Biochemist: What are we starting from, and how does it sit?

The target is the type IV pilus assembly protein PilM: MFGQTTALGIEFGTHAVRAALIQKHGDTYRVNALVSEKYGGNSLTDALRLLKERLRKNIKAPWQWPSQQVLGVPQSKVVLKRIAVPTDLPENEQFIQVGMMLAESLGLPMDELLYDYRVLPNGEGVEVYACRKVTLKDSLDALSEAGFHLSVIELQAHALMRLHQHHSEKGEATGTELFVDISHERMQICLGDNLSDPFFRELPLPNESLGADSLLGRNRYAETLADTIQRQYQLAATQFPGKHVSNLMLSGEGLSDVDALHLEAHLSWHVETFNPLMTMSLTQKLVEGLDEPPSTWTTAIGLALRGMDDATVN

The starting minibinder is: MDLDKLSYEELKKYAQEKFGEPFGSKKRFNDNIMYIMEDYLRDQGINPDENEEAKKKFLKAFVKDSLKE

Predicted structure:
């Protein structure tokens, strides 16, 4: 118990907040809880308080509450920039230098920004994701009021790719996959399972989603979705000229509106639902108690995995 | 050691000395455990600023559990 690493991943979905509580056991991960709370006319703070109450029921002692708490943010709320910064500085000096150069580039005071970055391979500098503090203020205030203490704010596309990489490392990937996470309003397209050189795009869902309640509307939606995915893949193919995609892996809260068979026929790819739990240890009781299909939890689980990395570094 | 005979401050100091390094690999015991305790007590409807006995009970349970490992 003492000394076991745990982490919490938090995702604000369209209609519900989701959290994944994960514990590391050597080279494997145990899912201790998957909890969602619909907003449902409640304040965000009230939904978060209920979420925390349900999460606490999944730990045996109150001091096992995870110190690593990771919030996901969508790409639509951040700016991505590549900055040429010396990568041989001590980490704290590098962080400050990145912030100074970012602030200059954006023409904003550094103290109005939230940012993090990753080092690009081959000395190409850093890739920074940033937003203004005001953009996240309501979410951060509600989390604080509900008693959450975030350690990390991470781009959701990175969390998805982290989980895809874990899946591949466990031998569950063939190298022909394109991953698409579908919410109710947006999708995130990820090619590859390599966080060192990621490709990802966040796009609005097609307007044809308004007809998704009929069979004809579902078919039109699937056709428009397939065209969008194929166009984005063709743009990405210039970065990965040797990679041949033949499998589409779907995840996210919006899958009930997707006709996978029609999508498969239009793309001429195999289409299946990504199951983030395939490489995890879990109890039958947890599976029986899920409020949503397993694929819905993909982002929250990826965020919790990010917190596992920081528990070993910080 | 008889944890029941320690004052709250003695128990807190003991826990910090015994478990601070391993628990918070970055010497964060004061920030993490004390915060977790106060947050837990407030969720139970207990004001930790006004209830030293509840805090002592929490730390005793924490120390007893930690010594088993």
């Amino acid at each position: 118990m003492f000394g076991q690493t745990t982490a919490l991943g938090i995702e604000f979905g369209t209609h519900a907040v989701r959290a994944a509580l994960i514990q590391k056991h050597g080279d494997t991960y145990r899912v201790n809880a998957l909890v969602s709370e619909k907003y449902g006319g409640n304040s965000l703070t009230d939904a978060l308080r209920l979420l925390k109450e349900r999460l606490r029921k999944n730990i045996k002692a109150p001091w096992q509450w995870p110190s690593q708490q990771v919030l996901g943010v969508p790409q639509s709320k951040v700016v991505l920039k590549r900055i040429a910064v010396p990568t041989d500085l001590p980490e704290n000096e590098q962080f400050i230098q990145v912030g100074m150069m970012l602030a200059e580039s954006l023409g904003l005071p550094m103290d109005e920004l939230l940012y993090d970055y990753r080092v690009l391979p081959n000395g190409e500098g850093v890739e920074v994701y940033a937003c203004r503090k005001v953009t996240l203020k309501d979410s951060l205030d509600a989390l604080s009021e509900a008693g959450f203490h975030l350690s990390v704010i991470e781009l959701q596309a990175h969390a998805l790719m982290r989980l895809h990489q874990h899946h591949s490392e466990k031998g569950e990937a063939t190298g022909t996959e394109l991953f698409v996470d579908i919410s109710h309003e947006r999708m995130q397209i990820c090619l590859g399972d390599n966080l060192s050189d990621p490709f990802f795009r966040e796009l609005p869902l097609p307007n044809e989603s308004l007809g998704a309640d009929s069979l004809l509307g579902r078919n039109r939606y699937a056709e428009t979705l397939a065209d969008t995915i194929q166009r984005q893949y063709q743009l990405a193919a210039t970065q990965f000229p040797g990679k041949h995609v033949s499998n589409l892996m779907l995840s996210g809260e919006g899958l009930s509106d997707v006709d996978a068979l029609h999508l498969e026929a239009h793309l001429s790819w195999h289409v299946e639902t990504f199951n983030p739990l395939m490489t995890m240890s879990l109890t039958q009781k947890l599976v029986e108690g899920l409020d949503e299909p397993p694929s819905t939890w993909t982002t929250a689980i990826g965020l919790a995995l990010r917190g596992m990395d920081d528990a070993t570094v910080n | 050691m008889d944890l029941d005979k320690l004052s709250y401050e003695e128990l807190k100091k003991y826990a910090q000395e015994k478990f601070g390094e391993p628990f918070g690999s970055k010497k964060r015991f004061n920030d993490n455990i004390m915060y977790i305790m106060e947050d837990y007590l407030r969720d139970q409807g207990i004001n930790p600023d006004e209830n030293e006995e509840a805090k002592k009970k929490f730390l005793k349970a924490f120390v007893k559990d930690s010594l088993k490992e």

Structural biologist: The structures are modelled, so every binding effect here is a prediction, not a measurement. The binder's second and third helices cover PilM's Pro62, Trp63 and Trp65 with mostly hydrophobic side chains. Binder Asp39 and Asp43 face the target's basic Lys52 and Arg56, while binder Tyr35 reaches the loop carrying target His149. The best design at any point is our template.

Biochemist: Does P22D/I36V/K57E bind better or worse? Ile36, in helix 2, rests on target Trp65; Pro22 and Lys57 have no steady partner.

Structural biologist: About the same, by prediction, so the template stays. The pose shifts, with Val36 meeting target Trp63 and Asp22 meeting target Phe2. The rearranged contacts may balance out.

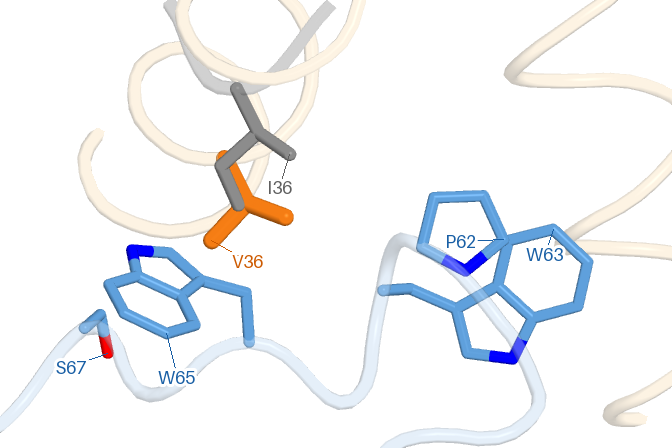
I36V beside target Pro62, Trp63 and Trp65, with the old side chain gray, the new one orange and target residues blue. These views use one predicted model apiece and draw its polar contacts as dashes; the text counts only contacts that most of the models share.

Biochemist: Would F23W/D43Y be preferred? Phe23, in helix 1, has no steady contact, and Asp43 pairs with target Arg56.

Structural biologist: No, the template is predicted to bind better. The mutant has no reliable pose. Losing the salt bridge is a plausible cause, though the changes aren't separated.

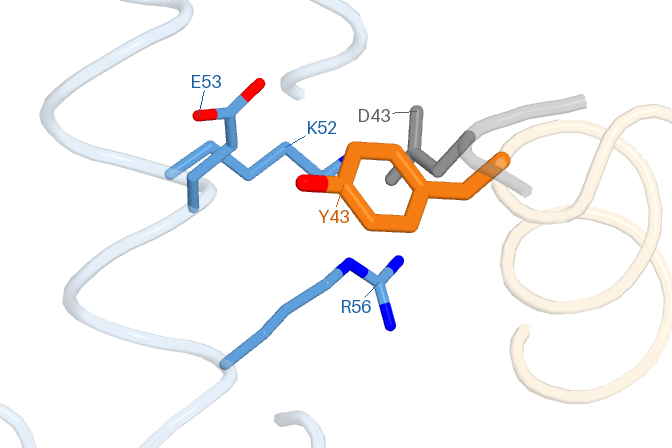
D43Y near target Lys52, Glu53 and Arg56.

Biochemist: Is the effect of N32F positive, negative or null? Asn32, in helix 2, only grazes target Ser67.

Structural biologist: Positive for computed affinity, and this becomes the template. Phe32 lies against that serine, probably because the ring fills space the small amide leaves open.

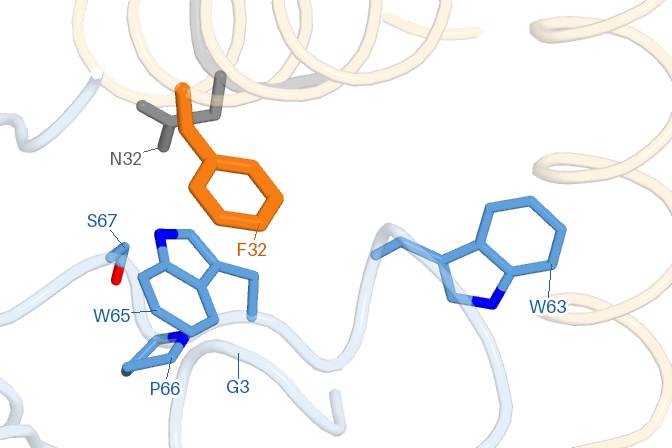
N32F beside target Trp65, Pro66 and Ser67.

Biochemist: Would F23G/F62N bind weaker or stronger? Phe23 now brushes target Ser67, and Phe62, in helix 3, leans on target Trp63.

Structural biologist: Much weaker, the model says, with no dependable placement. Asparagine likely makes poor cover for the tryptophan, and glycine may loosen helix 1.

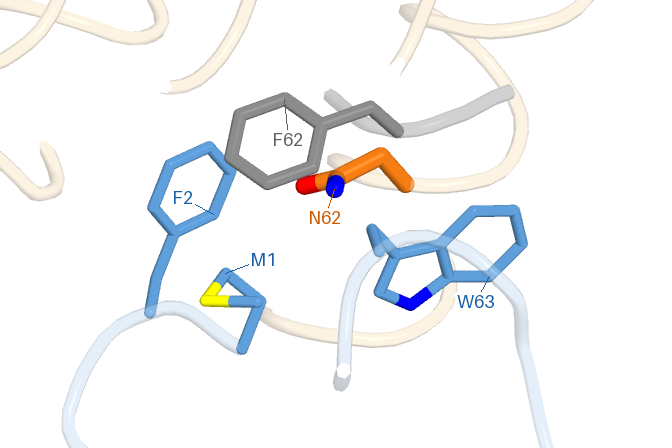
F62N near target Met1, Phe2 and Trp63.

Biochemist: Is F23T/Y40K/D43F a help or a hindrance? Phe23 skims target Ser67, Tyr40 covers target Pro62, and Asp43 pairs with target Arg56.

Structural biologist: A large predicted hindrance, and the pose is uncertain. Removing an acid and adding lysine beside a basic patch could be costly, but no single change can be blamed.

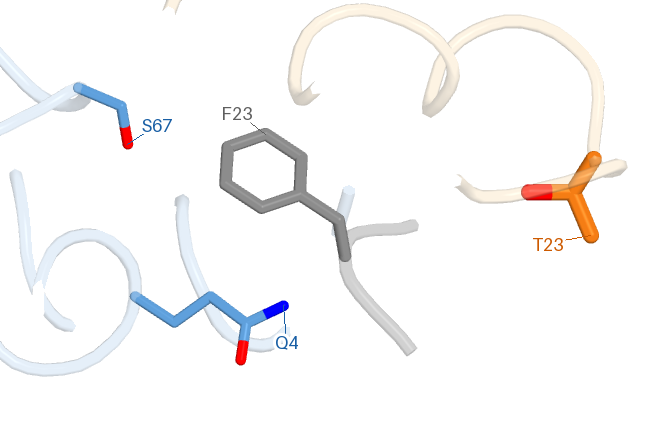
F23T laid onto the template's pose, near target Gln4 and Ser67.

Biochemist: Is D65I better or worse? Asp65, in helix 3, sits against target Trp63 and hydrogen-bonds to it.

Structural biologist: Far worse; predicted binding drops, and no clear pose emerges. Isoleucine cannot accept a side-chain hydrogen bond, which suggests this tryptophan needs a polar partner as well as hydrophobic cover.

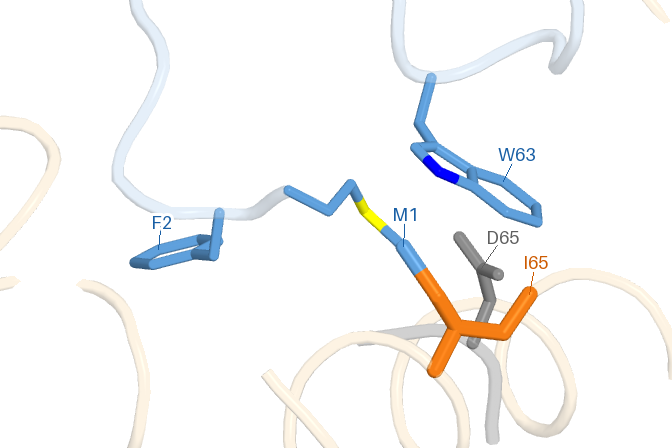
D65I near target Met1, Phe2 and Trp63.

Biochemist: Would you prefer D39S/E69K? Asp39 bridges to target Lys52 and Arg56, while Glu69, at the binder's tip, hardly reaches target Met1.

Structural biologist: No, the template should bind better, going by the model, which cannot place this mutant securely. Both changes remove negative charge; I suspect the lost salt bridges matter more.

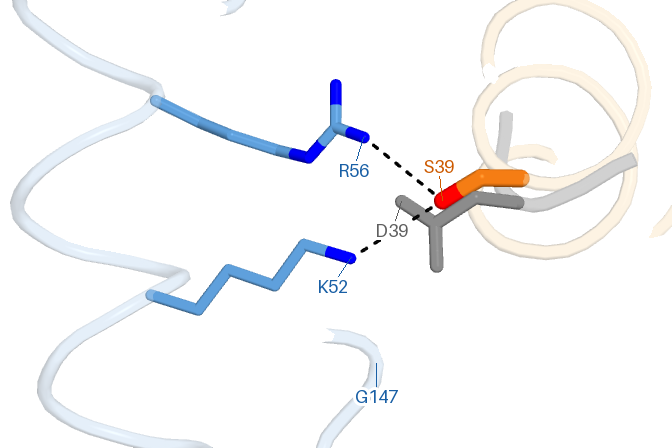
D39S beside target Lys52, Arg56 and Gly147.

Biochemist: What is the effect of E69Q alone, at that faint contact with target Met1?

Structural biologist: Essentially null in the prediction, so we keep Glu69. Gln69 has no lasting contact, and the charge here seems to contribute little.

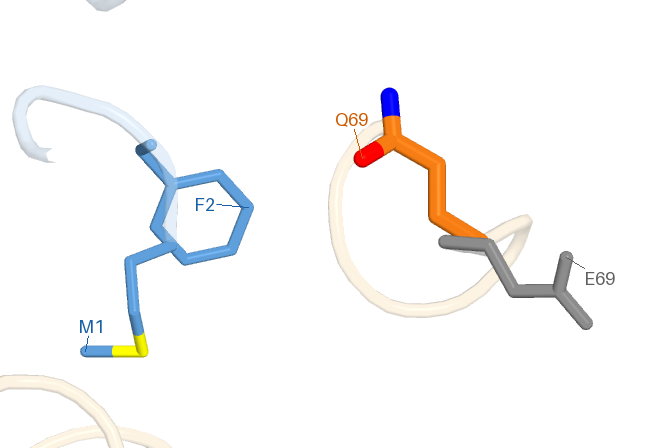
E69Q near target Met1 and Phe2.

Biochemist: Is F32T/F62M weaker or stronger? Those rings lie on target Ser67 and Trp63, respectively.

Structural biologist: Predicted stronger, and it is the new template. Thr32 only grazes the serine, but Met62 reaches both Trp63 and Phe2 of the target. Binder Ile33 and Ser66 also meet Phe2, and Tyr40 gains target Arg56. Flexible methionine may help accommodate Phe2, though this pair doesn't isolate it.

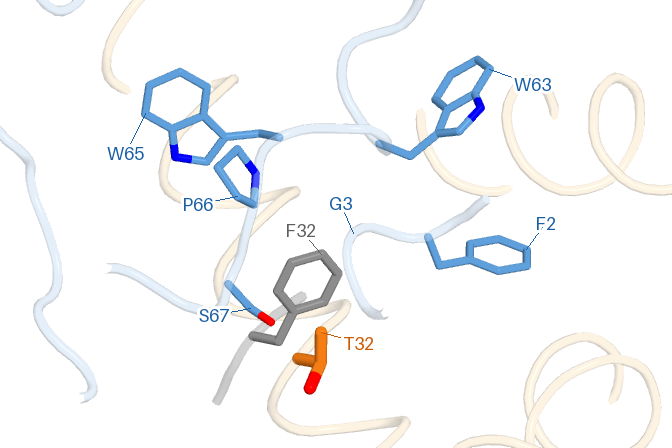
F32T among target Phe2, Trp65, Pro66 and Ser67.

Biochemist: Your verdict on Y35L? Tyr35 currently hydrogen-bonds to target Trp65 and Gln69, and presses against Trp65 and His149.

Structural biologist: A help, as computed, so it carries forward. Leu35 retains only target His149. The contacts don't explain the gain.

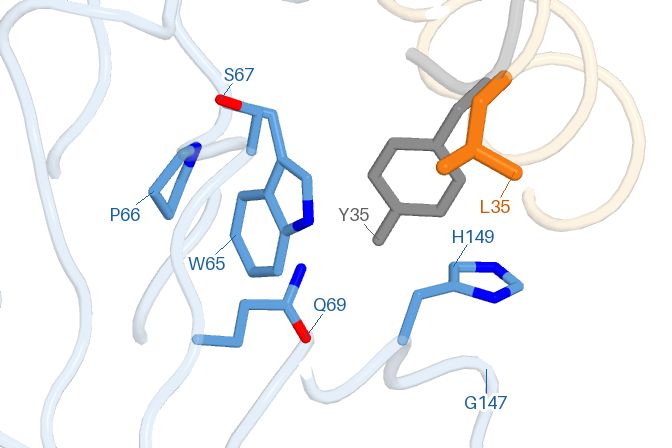
Y35L near target Trp65, Gln69 and His149.

Biochemist: Suppose I order T32F/L35Y/Y40W: better or worse? Thr32 brushes target Ser67, Leu35 touches target His149, and Tyr40 covers target Arg56 and Pro62.

Structural biologist: Better; modelled binding improves, and all three enter the template. Phe32 contacts target Phe2, Pro66 and Ser67. Tyr35 nestles against target Trp65, Gly147, Phe148 and His149, hydrogen-bonding to Trp65, Gln69 and the Gly147 backbone. Trp40 keeps the tyrosine's partners, while binder Pro22 gains a backbone hydrogen bond to target Gln4. The larger rings probably bury more surface together, but tyrosine alone can't take credit, having just lost to leucine.

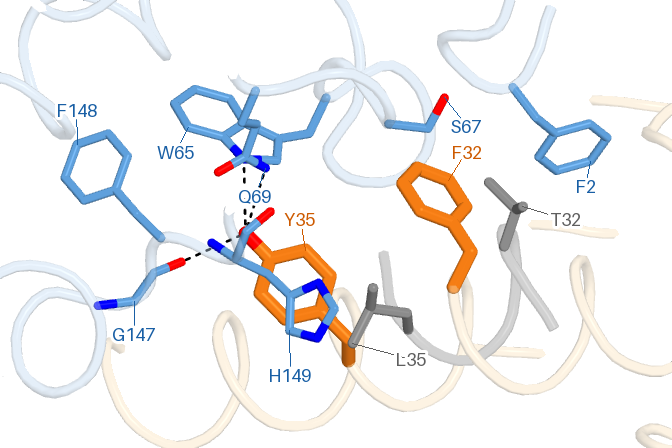
L35Y and T32F among target Phe2, Trp65, Ser67, Gln69 and His149.

Biochemist: Would F23M be preferred? Phe23 now lies against target Phe2, Gln4 and Ser67.

Structural biologist: No, the template has better predicted binding. Met23 holds only Phe2. Binder Pro22, Phe32 and Asp43 also lose target Gln4, Phe2 and Lys52, respectively. A broad ring apparently spans this site better than a slender chain.

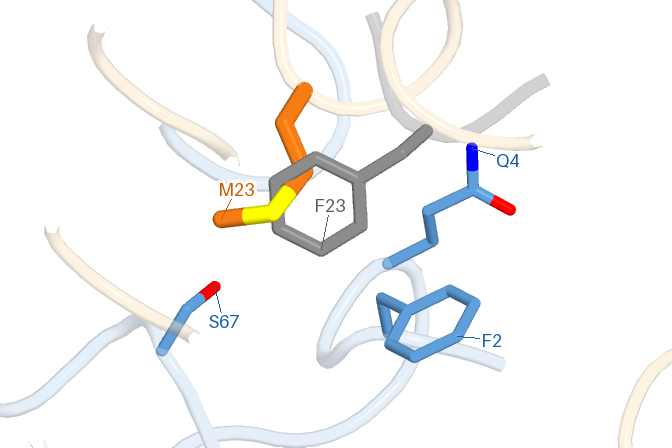
F23M beside target Phe2, Gln4 and Ser67.

Biochemist: Is F19M/F58M positive, negative or null? Phe19, in helix 1, touches target Phe2; Phe58, in helix 3, covers target Pro62 and Trp63.

Structural biologist: Strongly negative for expected affinity. Met19 keeps Phe2, but Met58 loses Trp63. Although Trp40 picks up target Ala61, the contacts with target Gln4 disappear. Uncovering the tryptophan may be the main cost, but either change could contribute.

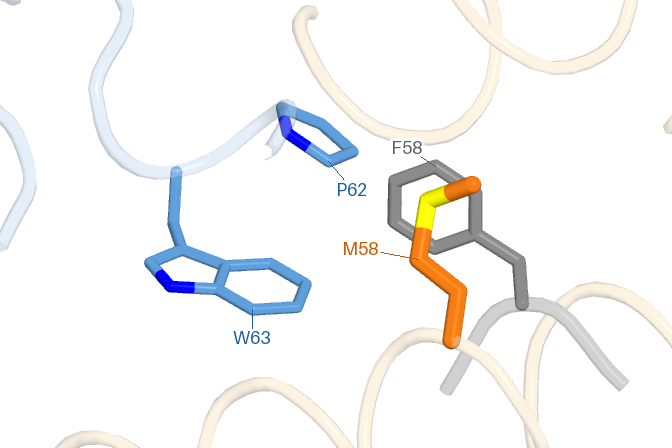
F58M beside target Pro62 and Trp63.

Biochemist: Would F19L/F58L/D65R be weaker or stronger? It replaces the same rings, plus the aspartate bonded to target Trp63.

Structural biologist: Much weaker, by prediction, with no trustworthy pose. Leucines offer less surface and arginine is no hydrogen-bond acceptor, so the setting around Trp63 probably suffers twice.

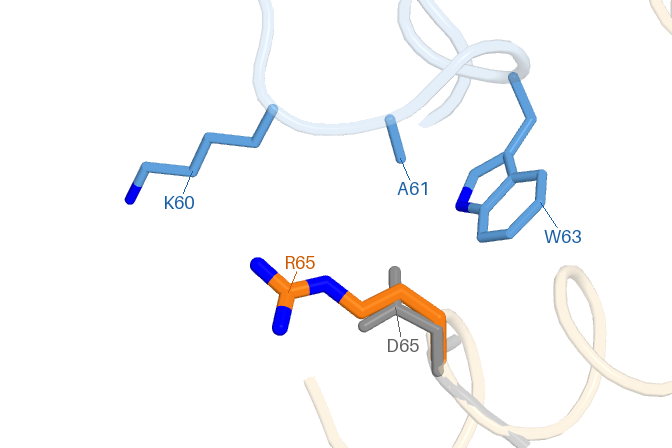
D65R laid onto the template's pose, near target Lys60, Ala61 and Trp63.

Biochemist: Is I36V by itself a help, a hindrance or neither? Ile36 now contacts target Pro62, Trp63 and Trp65.

Structural biologist: A predicted help, and the template takes it. Val36 keeps Pro62 and Trp65 but releases Trp63, and binder Pro22 loses its bond to target Gln4. The contacts give no obvious reason; perhaps a smaller residue fits better between Phe32 and Trp40. Its earlier neutral showing involves different neighbors and accompanying changes.

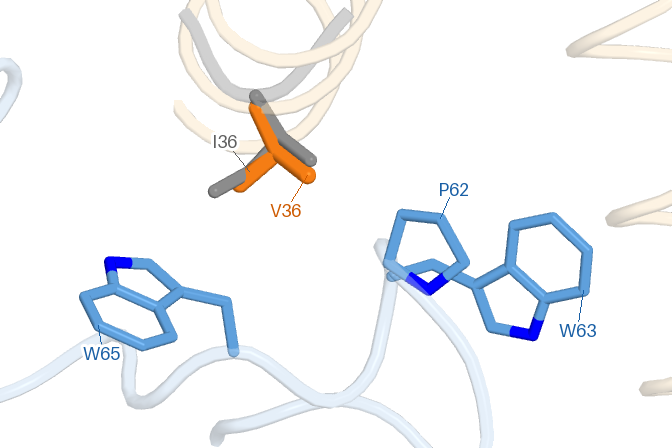
I36V beside target Pro62, Trp63 and Trp65.

Biochemist: Does M62F bind better or worse? Met62 touches target Phe2 and Trp63.

Structural biologist: Worse; computed binding drops. Phe62 keeps both partners and the Pro22 bond returns, but binder Ile33 and Ser66 lose Phe2. This isolates methionine's advantage, which may lie in letting its neighbors close around that target ring.

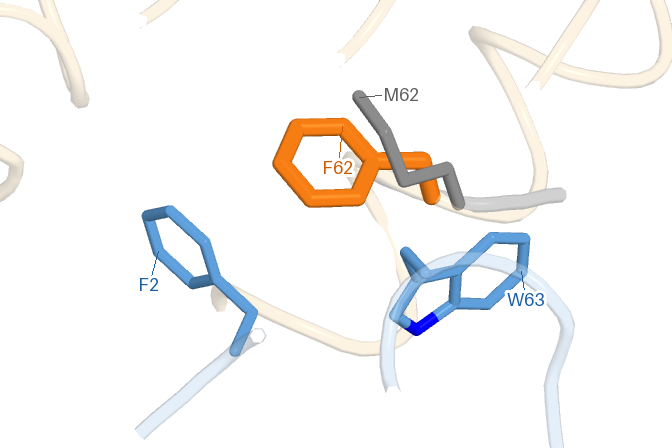
M62F beside target Phe2 and Trp63.

Biochemist: Would D43E/M62F be preferred? Asp43 pairs with target Lys52 and Arg56, and Met62 still touches target Phe2 and Trp63.

Structural biologist: No, the prediction favors the template. Glu43 preserves the salt bridges, but Ile33 and Ser66 again lose target Phe2, and Val36 loses target Trp65. M62F could account for the drop, leaving glutamate's own effect unclear.

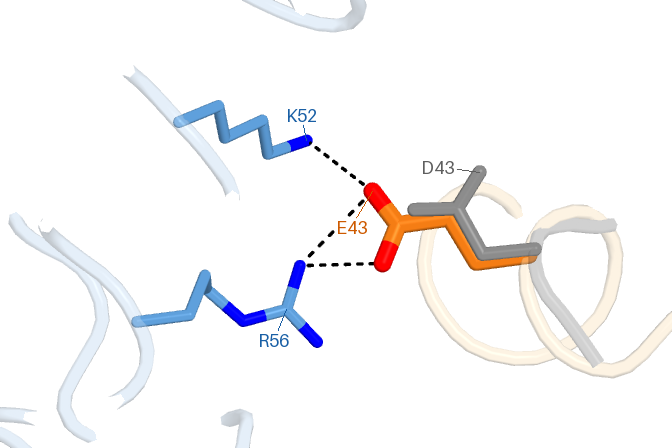
D43E beside target Lys52 and Arg56.

Biochemist: Which design comes out best overall?

Structural biologist: The one carrying N32F/I36V/Y40W/F62M, predicted to bind far better than the start, with a confidently modelled interface: MDLDKLSYEELKKYAQEKFGEPFGSKKRFNDFIMYVMEDWLRDQGINPDENEEAKKKFLKAMVKDSLKE

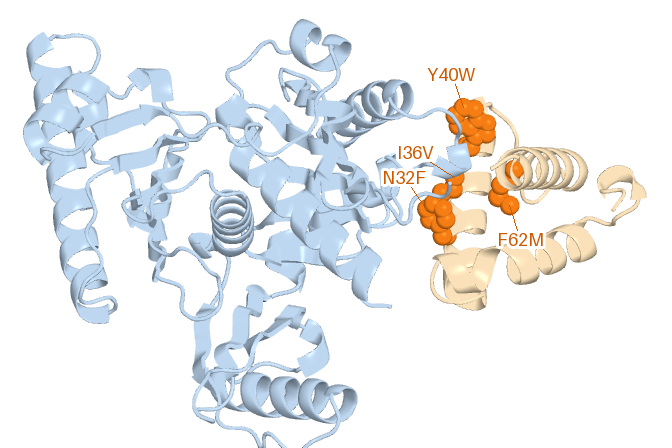
The whole final complex, with the target pale blue, the binder pale orange and side chains that differ from the start as orange spheres.

Biochemist: So what does this target want from a binder?

Structural biologist: The predictions favor hydrophobic cover over PilM's Phe2, Pro62, Trp63 and Trp65. On the binder, that means rings at 23, 32 and probably 19, 40 and 58, a compact valine at 36, and methionine at 62. Binder Tyr35 hydrogen-bonds around the target's His149 loop, though leucine does better in one setting.

They also favor binder Asp65 as the polar partner of target Trp63, and acids at binder 39 and 43 facing target Lys52 and Arg56, although the evidence for those two comes from combined changes. The charge at binder 69 seems dispensable. By these predictions, avoid stripping the acids opposite the basic patch, replacing Asp65 with a side chain that cannot accept a hydrogen bond, or shrinking the binder's rings at 23 and 58.